Redesigning a nanobody against a death-on-curing family toxin

The surface covered by the starting nanobody is a mostly helical patch of nonpolar and polar side chains, together with the target's C-terminal tail. The target is a type II toxin-antitoxin system death-on-curing family toxin from Cryobacterium. All structures and judgments of binding here are computed predictions, not measurements.

Target sequence: MTAFLLPEQVLAIHDLQSSQPLRSEGALKGAVTRPQSAWSDQLLYPTTVAQAAVLLTSICQAQAFLDGNKRTAWVACDVFLTLNGLHLTQVSDDDVVALMHGISRGTRDVASVTEWISTHTTTNRSEP

Starting nanobody: EVQLVESGGGLVQAGGSLRLSCVASGIKFGNQKIAWYRQPPGNERDWVATIYLFIPLPADSVKGRFTVSRDNAKNTLYLQMNSLEPEDTATYYCWDKKHKIWGQGTLVTVSS

Computed backbone of the complex, before any changes:
Amino acid sequence: MTAFLLPEQVLAIHDLQSSQPLRSEGALKGAVTRPQSAWSDQLLYPTTVAQAAVLLTSICQAQAFLDGNKRTAWVACDVFLTLNGLHLTQVSDDDVVALMHGISRGTRDVASVTEWISTHTTTNRSEP
Amino acid sequence: EVQLVESGGGLVQAGGSLRLSCVASGIKFGNQKIAWYRQPPGNERDWVATIYLFIPLPADSVKGRFTVSRDNAKNTLYLQMNSLEPEDTATYYCWDKKHKIWGQGTLVTVSS
């Protein structure tokens, strides 16, 4: 049973690191709920990793905030994975910068981000 | 200059409760993970619990007895310890992984 983030939780994440305002509540809601998108009562993104990739990509690209969209997307993705028993591992700051840059420029699609997350996560809960 | 200062340690009887505090200065708690570790006498430091935003992540050994939390307005991390046992006797430390900073520690002694 997947725990999904609410738009107000993502807003709280953003507000911890930026005083800049939310520009579009609709854009934020759309981005945060997109991992739950369904067609004929079936999820479009059936795995937790795919849902995380959609969350990361959608928040990054929606530009719902005046500033801090990339960092908010990253932290929201990390929180979503953690809530669902998955833990990012072996990820440097440079890896994150490169990933988020690719998402922002449109050079990484959801499938590529899904694969990246898949290879950088584990189910073992050691020291986080 | 980044500092973490623990407090709230002391002597407590088995079955008792204690609440530890870790106050940060030189940084504000943000999206980073801040953790509690403990070092029993004569042993290595063991991970106790981490707080990640609103998500408490306790180690299995303390799950159900210890609760980690944070208060961003006070820039403070808490460890609520219930149902204390003599094996919980240790010096308890805050750890900020991003800045690689330990606090000075606070001693908890649990007597039978």

Numbering is sequential along each chain, with no antibody scheme. In the starting model, the binder's CDR2 loop makes most of the contacts: Y52 hydrogen-bonds to target D78, while L53, F54, I55 and L57 together cover target Q9, I13, V79, T82 and L83. Binder Y37, W47 and D60, in the framework, meet the tail. Every replacement is made in the binder and compared with the baseline, the best design so far.

Trial 1. With F29L in CDR1 and Y52N and L57S in CDR2, the design underperforms badly in silico. F29 has no stable contact, but Y52 bonds to target D78 and lies against V79 and T82, and L57 also rests on T82. The variant has no reliable pose, so its contacts are unknown. Shrinking two side chains over T82 may remove too much surface.

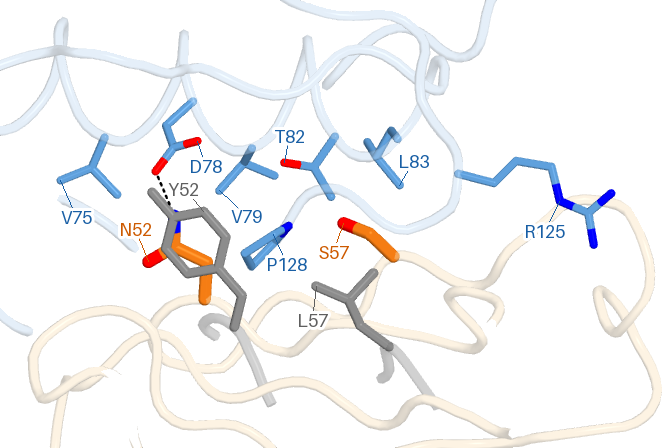
Y52N and L57S near target D78, V79 and T82, with old side chains gray, new ones orange and target residues blue. Each close-up shows one of several predicted models, with close polar atoms joined by dashes; the discussion ignores those that don't recur across predictions.

Trial 2. Combining Y52N, I55M and L57H gives what is expected to be a much weaker binder. Baseline I55 fills the space over target V79, T82 and L83. Methionine is more flexible than isoleucine and histidine more polar than leucine, but without a dependable model the loss cannot be traced to any one change.

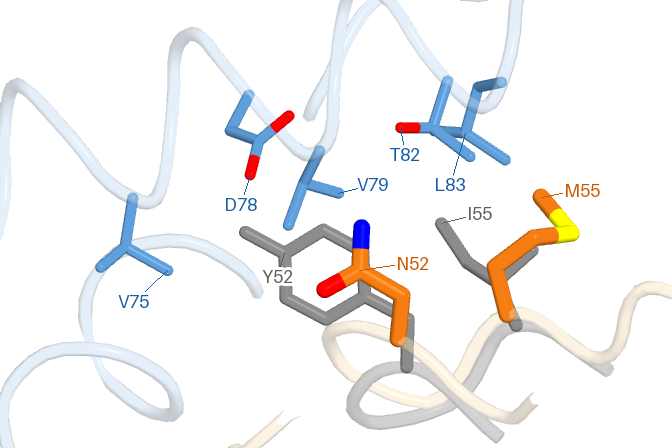
Y52N and I55M, laid onto the earlier pose, beside target D78, V79, T82 and L83.

Trial 3. The CDR2 pair T50Q and L57T also underperforms by a wide margin in silico. T50 ordinarily touches target P128, and L57 touches T82. A longer polar side chain at 50 and a shorter one at 57 could disturb both contacts, though the pose is too uncertain to tell.

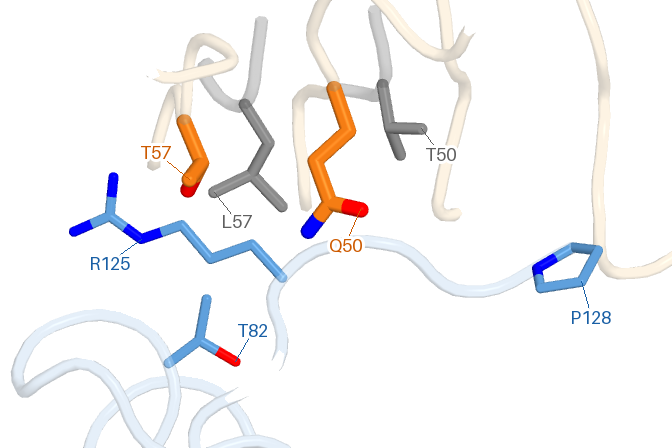
T50Q and L57T with target T82, R125 and P128.

Trial 4. Y52F with I55T is expected to bind far more weakly. Phenylalanine lacks the hydroxyl that tyrosine offers target D78, and threonine brings a polar group to the nonpolar V79 and L83. Either could explain why the complex can no longer be modelled with confidence.

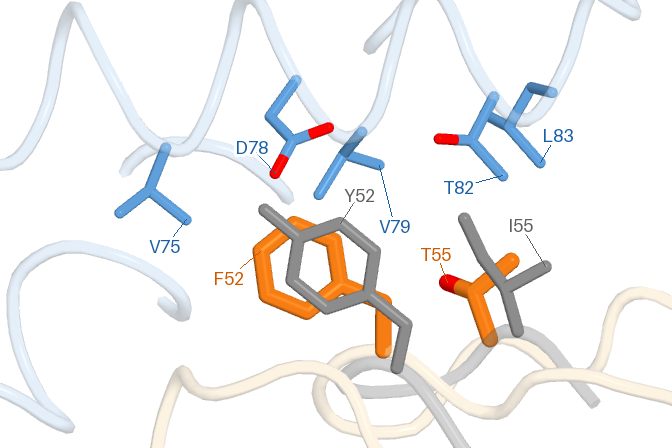
Y52F and I55T beside target D78, V79, T82 and L83.

Trial 5. Y52R, L53T and L57F together fall far below the baseline in silico. Arginine could in principle pair with target D78, but no trustworthy pose emerges. The variant also gives up the leucine that meets target I13 and puts a bulky ring where L57 meets T82.

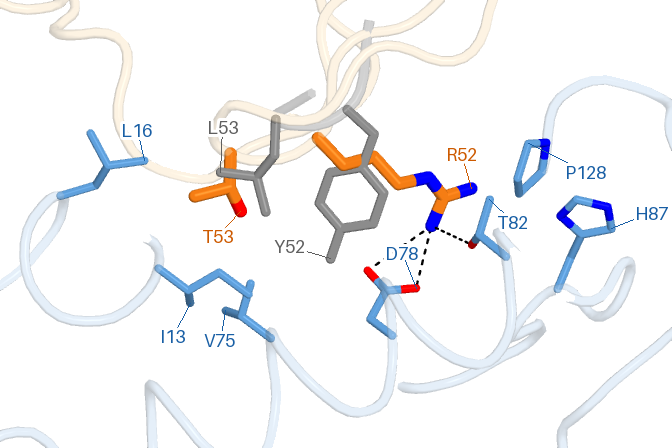
Y52R and L53T among target I13, L16, D78 and T82.

Trial 6. A much weaker binder is again expected from G30R, Y52R and P58L. In the baseline, G30 of CDR1 grazes target L16, and the backbone of P58 bonds to R125. The new pose is unresolved. Arginine at 52 has accompanied both recent losses, although other replacements came with it each time.

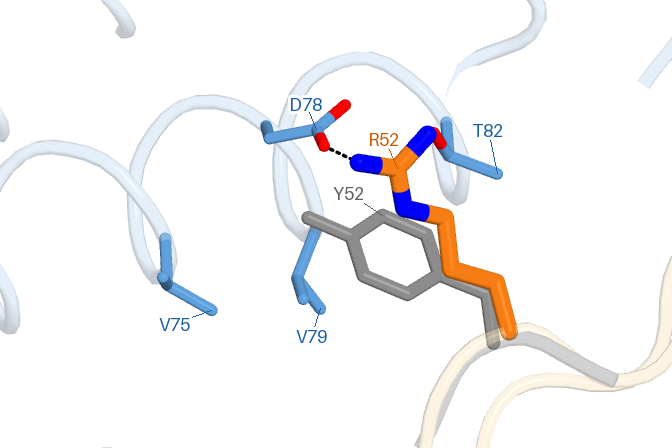
Y52R near target V75, D78, V79 and T82.

Trial 7. I55V with P56T, both in CDR2, outperforms the starting design in silico and becomes the baseline. Valine keeps target T82 and L83 but lets go of V79, while neither residue at 56 makes a lasting contact. The pose shifts: binder K33 leaves P128 and forms a salt bridge with D78, N31 reaches L16, and Y37 trades E127 for P128. A smaller side chain and the removal of proline may let the loop settle differently, but their effects cannot be separated.

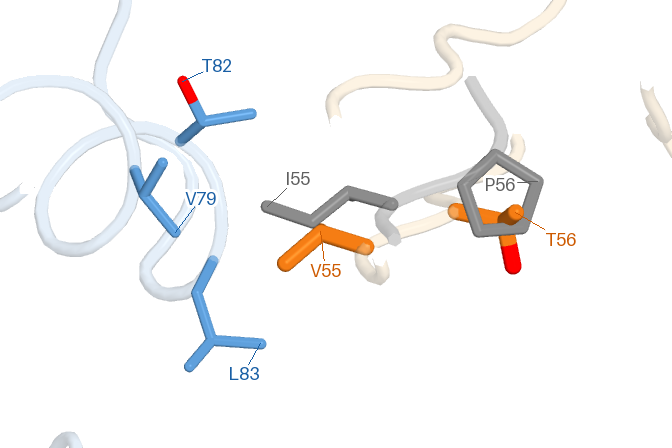
I55V and P56T beside target V79, T82 and L83.

Trial 8. Y52L alone heavily underperforms the new baseline in silico. Leucine can neither hydrogen-bond to target D78 nor reproduce the flat ring lying against V79 and T82, and the model finds no convincing pose. Nonpolar bulk by itself appears insufficient here.

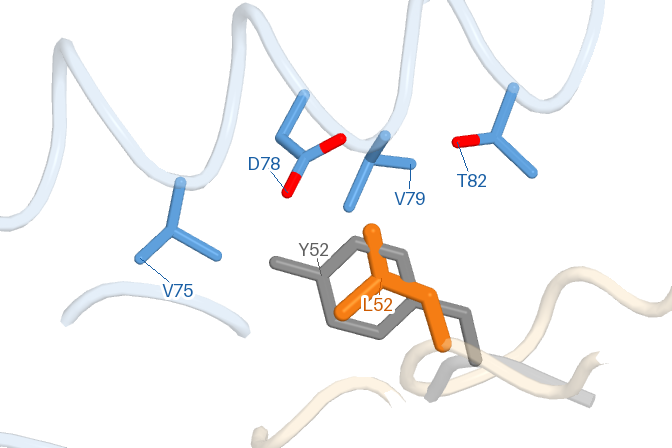
Y52L facing target V75, D78, V79 and T82.

Trial 9. I34L in CDR1, P58A in CDR2 and K97D in CDR3 yield a design expected to be a stronger binder, and all three are carried forward. Positions 34 and 58 have no persistent target contact before or after. K97 bonds to the backbone of target L88, whereas D97 only brushes H87 and P128. These contacts do not explain the gain.

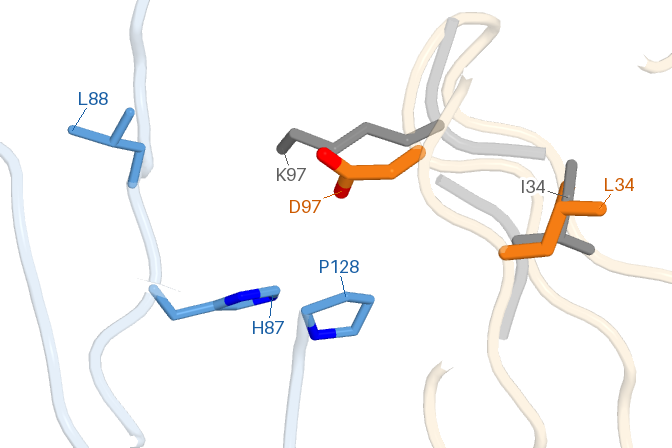
K97D and I34L with target H87, L88 and P128.

Trial 10. Y52N, now on its own, performs about level with the baseline in silico and is not kept. Asparagine still touches target V79 and T82, and it hydrogen-bonds to T82 and to both the side chain and backbone of D78. As the pose shifts, binder K33 loses its bonds to T82 and H87, while Y37 and W47 engage H87. Polar contacts seem to compensate for the missing ring, something leucine cannot offer. The losses in trials 1 and 2 may therefore reflect the accompanying replacements or the earlier background.

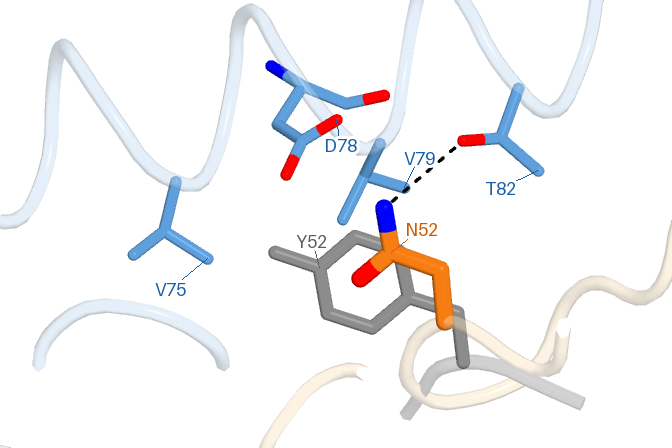
Y52N beside target V75, D78, V79 and T82.

Trial 11. K33S in CDR1 with W95R in CDR3 is expected to be a weaker binder. K33 has a salt bridge with target D78 and hydrogen bonds to T82 and H87; serine keeps only a faint touch on T82. Arginine exchanges the tryptophan's contact with P128 for a hydrogen bond to N124 and a salt bridge with E127, and the pose moves. These new links to the tail apparently do not make up for what is lost.

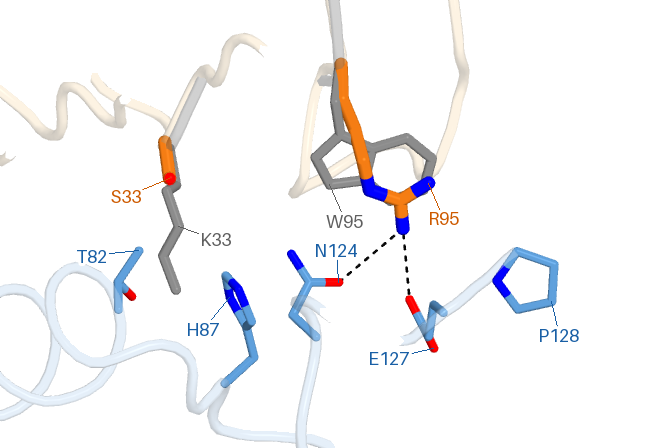
K33S and W95R, with the old binder laid onto the new pose, near target T82, H87, N124, E127 and P128.

Trial 12. The single replacement L53I outperforms the baseline in silico and is adopted. This CDR2 side chain moves its contact from target I13 to L16, while binder K33 loses a hydrogen bond to H87. Leucine and isoleucine are equal in size and both nonpolar, so the gain probably comes from shape, with branching nearer the backbone fitting this patch better.

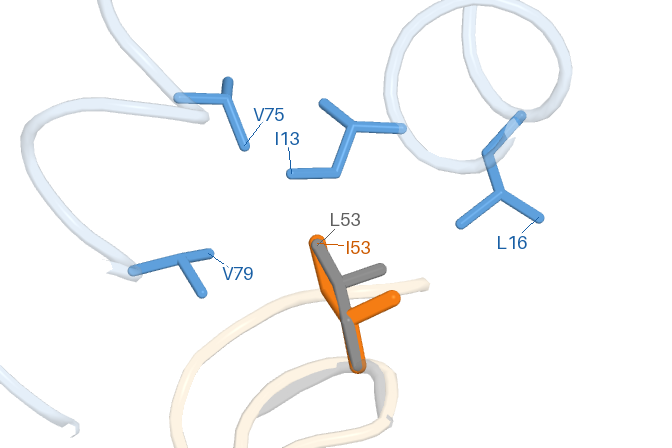
L53I among target I13, L16, V75 and V79.

Trial 13. F54K in CDR2 with D97N in CDR3 markedly underperforms in silico. The F54 ring lies across target Q9, I13 and V79, and lysine holds none of them. Position 97 loses only a marginal contact with P128. Putting a charge in place of a well-seated ring is the likelier cause, although it is not tested alone.

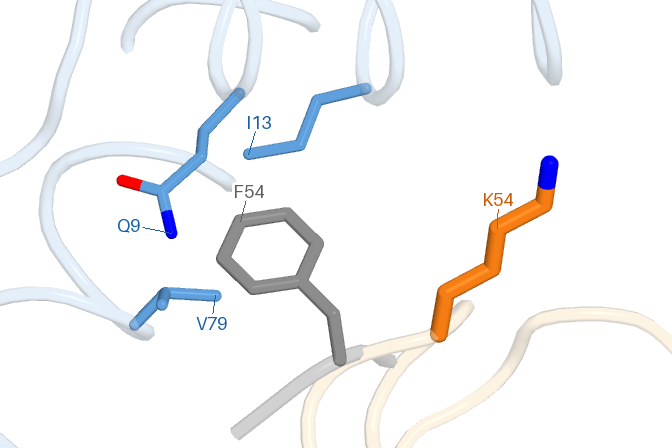
F54K beside target Q9, I13 and V79.

Trial 14. N31V in CDR1 and L57I in CDR2 leave the predicted binding essentially unchanged, so the baseline stands. Valine sits more fully against target L16 than asparagine does, while isoleucine keeps T82 but loses L83. The two effects may cancel, or neither may matter much.

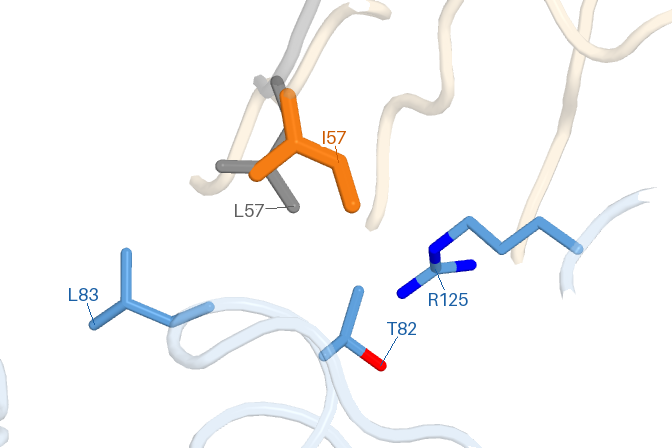
L57I near target T82, L83 and R125.

Trial 15. G30K, Y52N and L57G together outperform the baseline by a large margin in silico, and all are retained. Position 30 has no regular contact in either form. N52 bonds to target T82 and the backbone of D78 and still touches V79. Glycine gives up the leucine's hold on T82 and L83, only skimming T82. The pose shifts, with binder Y37 leaving P128 to bond to H87, and W47 moving from R125 to G85. Since Y52N alone was neutral on an earlier baseline, the gain probably depends on its partners or on the combination. Glycine may give the loop room to settle.

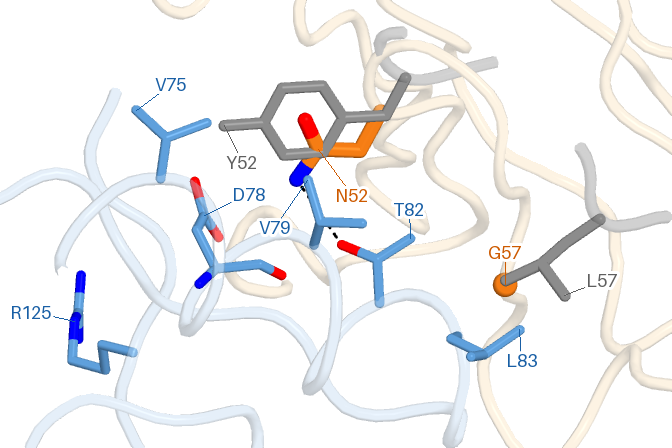
Y52N and L57G with target D78, V79, T82, L83 and R125.

Trial 16. K28S in CDR1 with N52G and G57S in CDR2 is expected to be a far weaker binder. Position 28 touches nothing consistently either way, and S57 loses the light contact with target T82. The binder adopts a different pose, in which G52 has lost D78, V79 and T82 and merely grazes D93. Removing the asparagine's hydrogen bonds is a plausible cause, though serine at 57 may contribute.

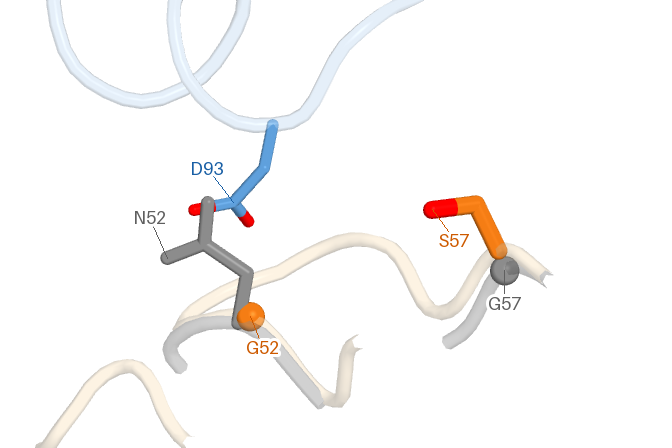
N52G and G57S, with the old binder laid onto the new pose, shown with target D93.

The best design overall comes from trial 15 and carries G30K, I34L, Y52N, L53I, I55V, P56T, L57G, P58A and K97D. Its interface is modelled with confidence, and it is expected to be a much stronger binder than the starting nanobody.

Final nanobody: EVQLVESGGGLVQAGGSLRLSCVASGIKFKNQKLAWYRQPPGNERDWVATINIFVTGAADSVKGRFTVSRDNAKNTLYLQMNSLEPEDTATYYCWDDKHKIWGQGTLVTVSS

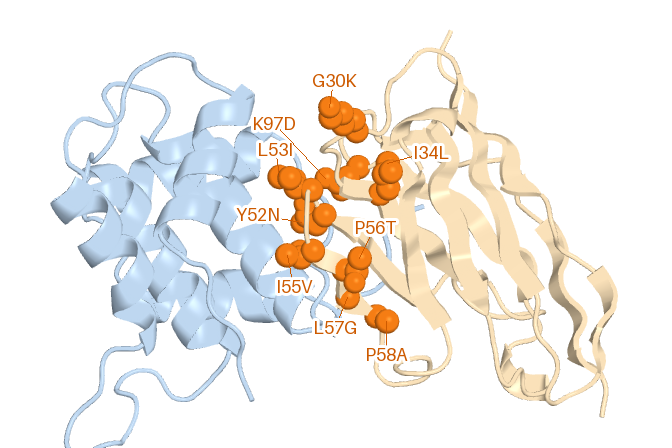
The final complex, with the target pale blue, the binder pale orange and side chains that differ from the start as orange spheres.

The predictions favor a binder that covers the target's nonpolar helical patch and makes polar contacts beside it. Binder I53 meets target L16 and V79, aromatic F54 spans Q9, I13 and V79, and compact V55 covers V79, T82 and L83. At 52 they favor a side chain that both touches the surface and hydrogen-bonds: tyrosine, or asparagine in the later designs, with glycine at 57 in the best. K33 supplies a positive charge for target D78, while binder Y37, W47 and T50 bond to target H87. The final design does without the original tail contacts.

The predictions disfavor leucine at 52 and, with less certainty because other replacements came along, phenylalanine, arginine or glycine at 52, threonine at 55, lysine at 54 and the loss of K33. Binder D97 ends up near the like-charged target D78, so its presence in the best design is no evidence that this target favors an acid there.